The target is the ribosomal silencing factor RsfS from unclassified Candidatus Omnitrophota.

Here is its sequence: MNARTIAQVALFAAEEKKAIDPLVLDIRRMSDIADFFVIASGSSDRHVRTIAEAVMDSLRTRQLSPGHLEGLNQASWILVDYGTVMVHVFHRETRKFYSLERLWGDAKFMTLKRKDEKPLKSTRRSSTSRRPY

And here is our starting minibinder: SKYVRAVEDAIDELREAMKNDKEGKIAKEDYEKMIEHLENYKKEIEEAPNPKEARQKFVKALELIVLAKAALAAEEPADREQVLKFFYELVAP

In silico complex, binder last:
């Protein structure tokens, strides 16, 4: 399964669970650790856990299990690693401290649509960061 | 290894920030603790027996890297203190 499809399934699973402000960052120009971050937020520890579990369940029906999982027992930030895609689920109250789009400066926002729609375009966030990686 | 380089870059960023932090926005001891924990993860990644385990160690380090960068980027003292608290909670036994 290619990275874009993994990111789409994860994003849509999060949306189905009413995740707050779900988005995809294209980090391929900023780092070689992954292709995309999928980022979403929940309104409570339980909601965060529910979102992460929905993502894992949806990808499991496509025969994909995460290589690594962090934070499930703490639920304020859950990281689900699929190699080329990393899924980050934050509690909404901590999300402002973990502005990954700001911390990875020139990362492009991606709009992923339902199966029958084309992405509108990638959006680059303006940044003053000068660090390569 | 790309994972080692990513951790090294974060450590270098912390060291540069510590050198340039004339106002003491982050205590020297807090810089040193963040660097120490990242150095420990770097060692664990270097010693990992295979690429899969190296990545698993790196994923744990990535959470610390994000928190360290957030501490450097925080403009308000209260937010900075909260991010440092998250960092220490994550590394607590």
């Amino acid at each position: 399964m290619n990275a874009r499809t993994i990111a789409q399934v994860a994003l849509f699973a999060a949306e189905e669970k009413k995740a707050i402000d779900p988005l995809v960052l294209d980090i391929r120009r900023m780092s070689d650790i992954a292709d995309f971050f999928v980022i979403a937020s929940g309104s409570s520890d339980r909601h965060v856990r529910t979102i992460a579990e929905a993502v894992m369940d949806s990808l499991r029906t496509r025969q994909l299990s995460p290589g690594h999982l962090e934070g499930l027992n703490q639920a304020s930030w859950i990281l689900v690693d699929y190699g080329t895609v990393m899924v980050h689920v934050f509690h909404r109250e901590t999300r402002k401290f973990y502005s990954l789009e700001r911390l990875w400066g020139d990362a492009k926002f991606m709009t992923l649509k339902r199966k029958d729609e084309k992405p509108l375009k990638s959006t680059r966030r303006s940044s003053t960061s000068r660090r390569p990686y | 290894s790309k994972y080692v380089r990513a951790v090294e870059d974060a450590i270098d960023e912390l060291r540069e920030a510590m050198k340039n932090d004339k106002e003491g926005k982050i205590a020297k001891e807090d810089y040193e603790k963040m660097i120490e924990h990242l150095e420990n993860y770097k060692k664990e990644i270097e010693e990992a027996p295979n690429p899969k385990e190296a990545r698993q160690k790196f994923v744990k380090a990535l959470e610390l890297i994000v928190l360290a960068k957030a501490a450097l980027a925080a403009e308000e003292p209260a937010d900075r203190e909260q991010v440092l608290k998250f960092f220490y909670e994550l590394v607590a036994p």

Every structure and outcome you are about to meet is computed rather than measured, so take each effect on binding as a prediction.

## Round 1: R55V

We begin in the binder's third helix with R55V, a variant to drop: it is predicted to bind far worse. In the parent, our best design so far, R55 forms a salt bridge with target D81 and hydrogen bonds to the backbone of target I33 and G83. Valine is short and nonpolar, so its side chain can do neither job. That may be why this variant finds no reliable placement on the target.

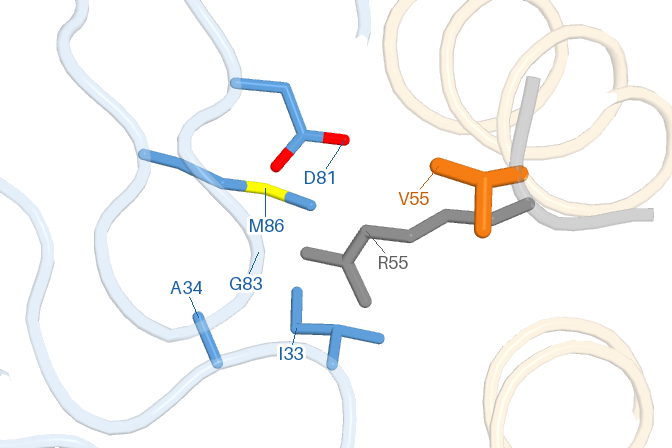
Here is R55V near target I33, D81 and G83, with the old side chain in gray, the new one in orange and target residues in blue. The close-ups each come from a single predicted structure, whose polar contacts are dashed; the description keeps to bonds found in a majority of the models.

## Round 2: L62F

If we make L62F, further along helix 3, the parent is predicted to be outperformed. Leucine rests against target M86 and W104. Phenylalanine keeps both and also reaches target I33, F37, L79 and H88. The larger ring seems to fill a mostly hydrophobic pocket that leucine leaves partly empty. We carry L62F forward.

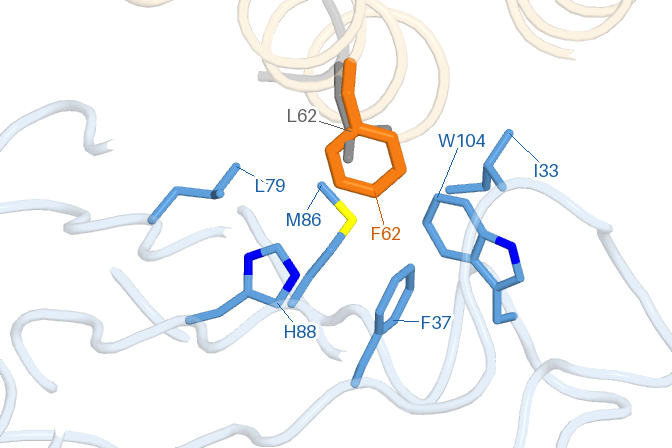
L62F is shown among target I33, F37, L79, M86, H88 and W104.

## Round 3: E63M and P93Q

Introduced together, E63M in helix 3 and P93Q at the binder's C-terminus improve predicted binding. Binder E63 lies against target W77 and close to target E70, putting two negative charges side by side. Methionine removes that likely repulsion, keeps both neighbours and adds target L79.

Meanwhile, Q93 meets target Q74, where proline had no lasting partner. Elsewhere, binder F86 gains contact with target T94, and binder K69 loses target W104. We can't divide the credit between the edits, and both join the parent.

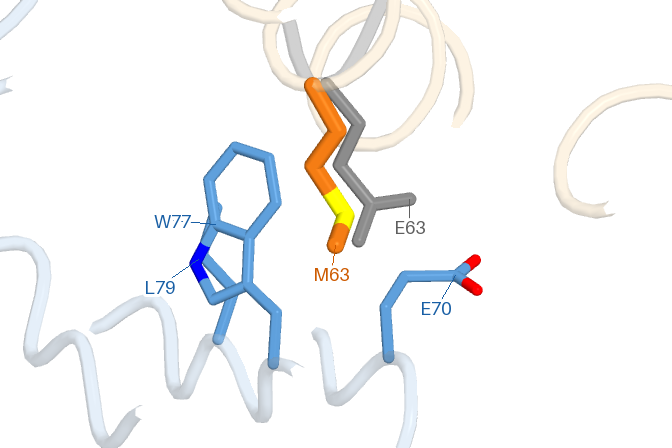
E63M appears beside target E70, W77 and L79.

## Round 4: D9T and A73M

Set against the parent, a variant with D9T in helix 1 and A73M in helix 3 is indistinguishable in predicted binding. Threonine gives up a faint contact with target Y133. Methionine settles against target R102 and L103, where alanine only grazed R102. So added contact at this edge brings no evident net benefit, and we keep neither edit.

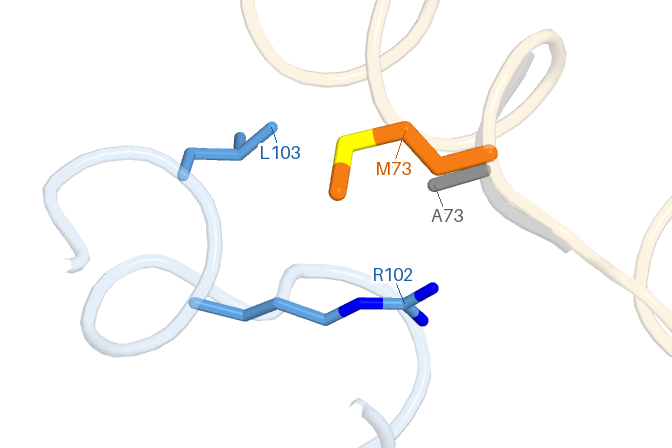
This view shows A73M with target R102 and L103.

## Round 5: R55A and F62K

Next come R55A and F62K, both in helix 3, and we drop them: modelled binding is far worse. Alanine loses all of the arginine's contacts. The binder sits differently, with K62 now taking the salt bridge to target D81 and the hydrogen bond to the G83 backbone. That lysine still touches target I33 and M86, but the ring's contacts with F37, L79, H88, W104 and Y133 are gone. Either edit could be costly here.

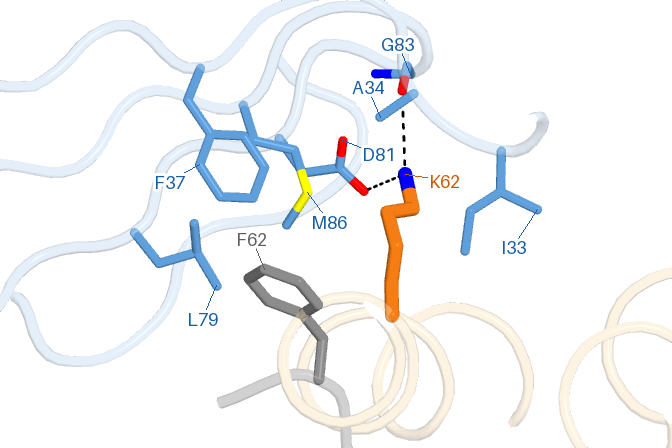
F62K is drawn with target I33, F37, L79, D81, G83 and M86.

## Round 6: E13N and R55T

If E13N in helix 1 and R55T go ahead, we expect the parent to be much the better binder, so it stays. Binder E13 only brushes target P132, leaving little to lose there. Threonine at 55 hardly reaches target D81, and the salt bridge and backbone hydrogen bonds disappear. Binder Q56 also loses its bond to target G67. New salt bridges, from binder R5 to target D32 and binder D79 to target K96, apparently fail to compensate.

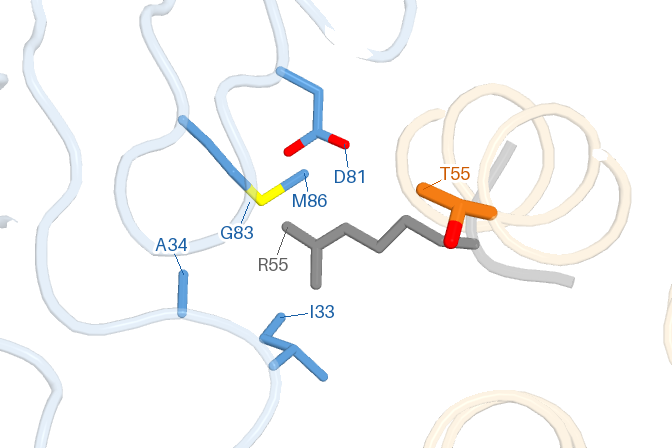
Here we see R55T with target I33, D81 and G83.

## Round 7: R55H and F86Q

In this binder, R55H together with F86Q in helix 4 is a large setback for predicted binding. Histidine hydrogen bonds to target D81 and touches G83, but it is shorter than arginine and usually uncharged, and it reproduces neither the salt bridge nor the backbone bonds. Glutamine trades the ring's packing against target T94, F97 and Y98 for a hydrogen bond to Y98. Round 1 makes position 55 our main suspect, and we discard both edits.

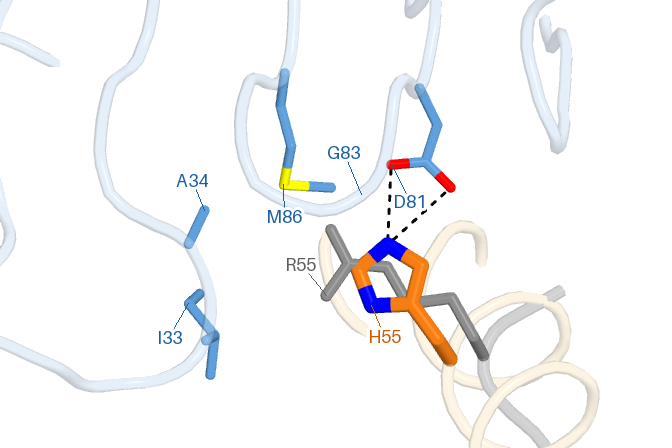
R55H is pictured near target I33, D81 and G83.

## Round 8: E13A and K60F

Now compare E13A in helix 1 plus K60F in helix 3 with the parent: computed binding is about the same. Alanine sheds the marginal contact with target P132. Phenylalanine lies against target E70, as lysine did, and finds no hydrophobic partner that might reward a ring. The parent is unchanged.

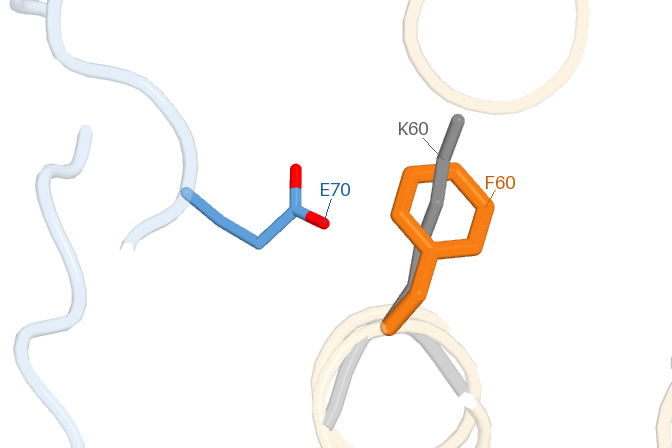
K60F is shown next to target E70.

## Round 9: K69R and F86D

The variant with K69R in helix 3 and F86D in helix 4 gives no predicted gain or loss. Arginine keeps target L103 but lets go of P132 and Y133. Aspartate touches and hydrogen bonds to target Y98 while losing T94 and F97, and binder Q82 and V83 come away from F97 too. The contacts don't explain why those losses cost so little. We take neither edit.

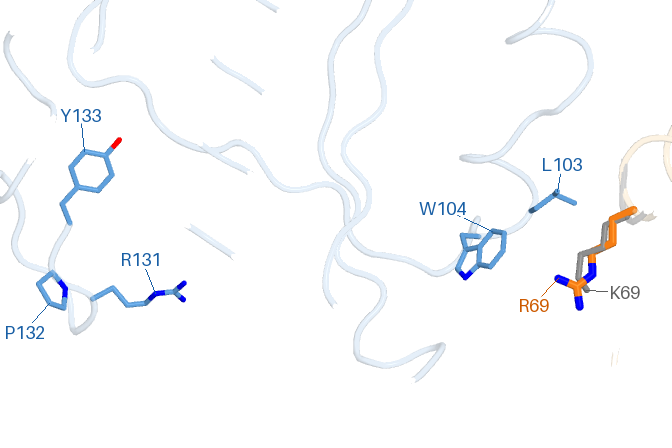
K69R appears with target L103, W104, P132 and Y133.

## Round 10: F62L and M63R

If we make the neighbouring helix 3 edits F62L and M63R, the parent is predicted to be matched. Returning to leucine shrinks the pocket contacts to target I33 and M86. Arginine keeps methionine's packing and adds a salt bridge to target E70 and a hydrogen bond to the W77 backbone. Elsewhere, binder R5 pairs with target D32, and binder F86 loses target Y98.

Since round 2 favors phenylalanine, a loss at 62 may be cancelling a gain at 63. We stay with the parent.

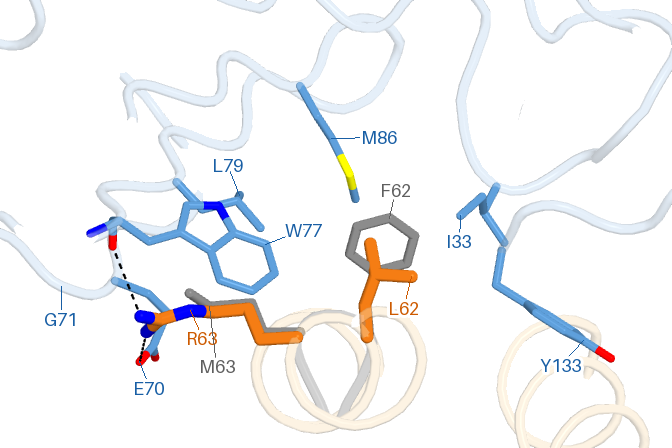
F62L and M63R are drawn with target I33, E70, W77, L79 and M86.

## Round 11: Q56N and V59Q

Introduced into helix 3, Q56N and V59Q are a setback for modelled binding. Binder Q56 hydrogen bonds to the backbone of target G67 and leans on H68, whereas asparagine, one carbon shorter, scarcely reaches either. Glutamine at 59 keeps target H68 and D81 and gains a hydrogen bond to D81, but loses valine's contact with L79. Shorter reach, lost hydrophobic packing or both could be responsible. We leave both edits behind.

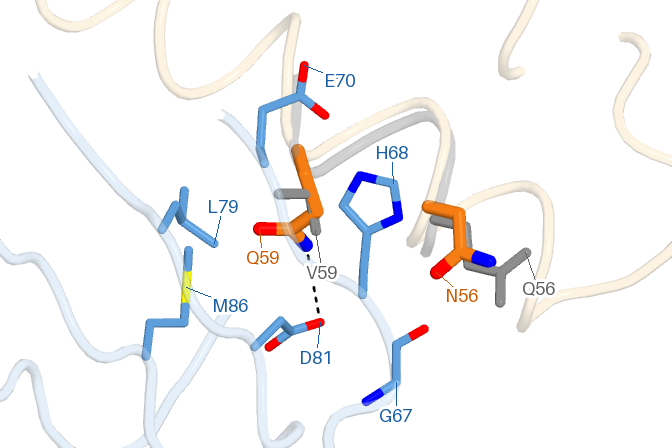
Here are V59Q and Q56N with target G67, H68, L79 and D81.

## Round 12: A6G and R55L

Set against the parent, A6G in helix 1 with R55L is far inferior in predicted binding. Glycine loses alanine's contact with target Y133 and tends to loosen helices. Leucine only skims target D81 and makes none of arginine's polar bonds, and binder Q56 again loses its bond to target G67. Hydrophobic bulk seems to be no substitute for arginine, and neither edit stays.

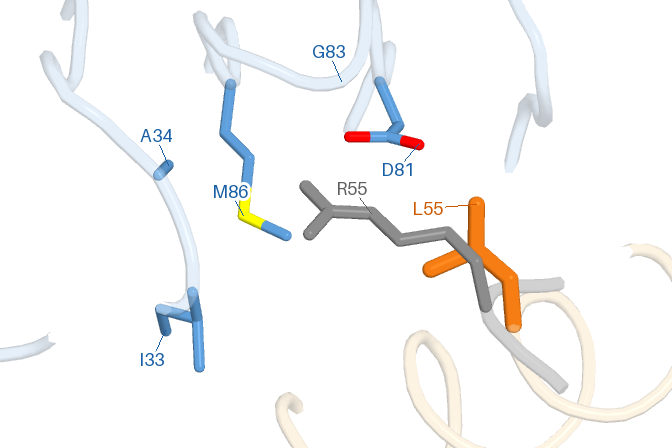
This view shows R55L with target I33, D81 and G83.

## Round 13: R5A

The R5A variant, in helix 1, is predicted to bind no better and no worse. In the parent, this arginine makes only glancing contact with target D32, and alanine has no steady partner. Compare position 55: what an arginine is worth appears to depend on the bonds it is placed to make. We retain R5.

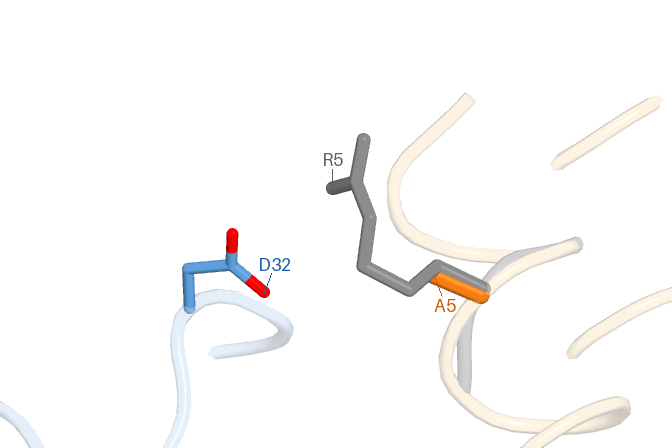
R5A is pictured beside target D32.

## Round 14: M63R and L67A

If M63R and L67A go ahead in helix 3, we expect them to outperform the parent. Arginine again forms a salt bridge with target E70 and a hydrogen bond to the W77 backbone, while lying along E70, W77 and L79. This time binder F62 is still in place.

Alanine at 67 keeps target Y98 but gives up W77, which binder L90 now touches. A benefit from arginine would fit round 10, though neither edit is tested alone. Both enter the parent.

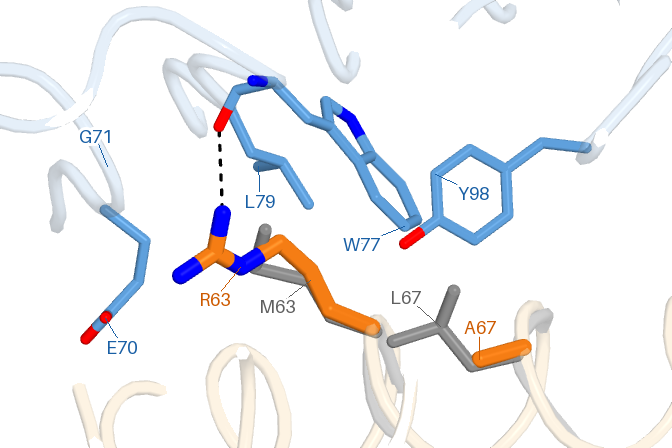
M63R and L67A appear with target E70, W77, L79 and Y98.

## Round 15: F58Y and K69I

Together, F58Y and K69I in helix 3 are neutral for predicted binding. Tyrosine rests on target I33 as phenylalanine did, and isoleucine exchanges target L103 for Y133. Binder K2 and Y3 pick up target I33, and binder A6 picks up target Y133, but binder F62 loses target I33 and M86. The gains and losses may balance, and we keep the parent.

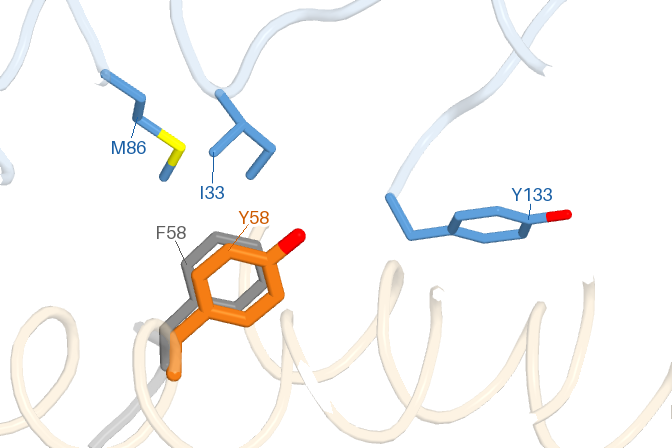
F58Y is shown with target I33, M86 and Y133.

## Round 16: D79P and F86Y

When we compare D79P plus F86Y, both in helix 4, with the parent, modelled binding is indistinguishable. Proline touches target F97 just as aspartate did, and tyrosine preserves the ring's contacts with target T94, F97 and Y98. The same partners plausibly give the same result. Neither edit is carried forward.

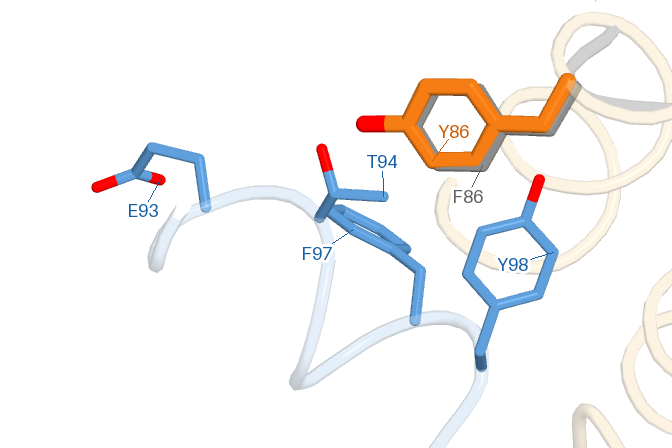
Here we see F86Y with target T94, F97 and Y98.

## Round 17: Q56K and F86L

The variant with Q56K in helix 3 and F86L in helix 4 comes out level in predicted binding. Lysine stays against target H68 without the hydrogen bond to the G67 backbone, which suggests that bond is dispensable. Leucine keeps target F97 and Y98 and loses T94. The parent stands.

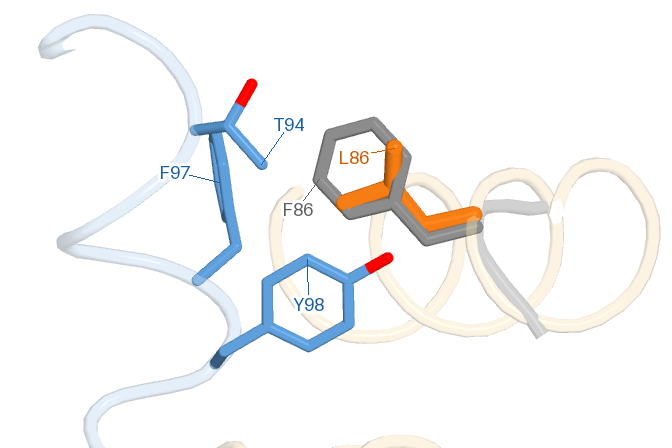
F86L is drawn beside target T94, F97 and Y98.

## The design and its lessons

Our best design overall comes from round 14. It differs from the start by L62F, E63R, L67A and P93Q, and it is predicted to bind far better, with a confidently modelled interface.

Here is its sequence: SKYVRAVEDAIDELREAMKNDKEGKIAKEDYEKMIEHLENYKKEIEEAPNPKEARQKFVKAFRLIVAAKAALAAEEPADREQVLKFFYELVAQ

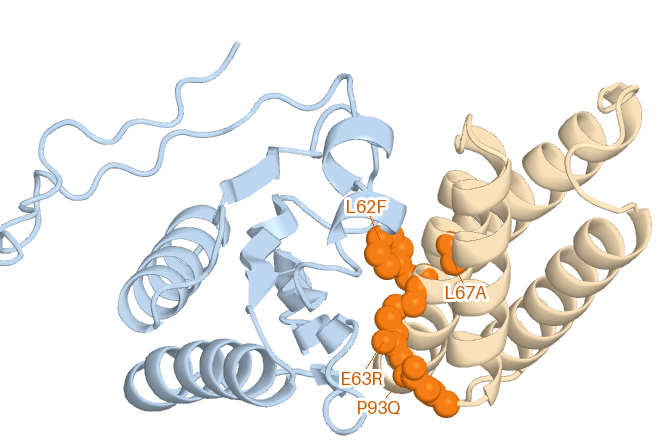
The whole final complex shows the target in pale blue, the binder in pale orange and the side chains that differ from the start as orange spheres.

So what does this target want? The predictions favor an interface carried by binder helix 3. They favor arginine at 55, reaching target D81 and the backbone of I33 and G83, and phenylalanine at 62, filling the pocket around target F37, M86 and W104. At 63 they favor a long side chain without negative charge beside target E70, with the best result coming from arginine paired with alanine at 67. More tentatively, they favor a long polar residue at 56 and a compact hydrophobic one at 59. Binder positions 60, 69 and 86 look more tolerant.

The predictions argue against a smaller or charged side chain at 62, an acid at 63, and combining a shorter residue at 56 with a polar one at 59. Above all, they argue against replacing R55, since every variant without it is predicted to bind far worse.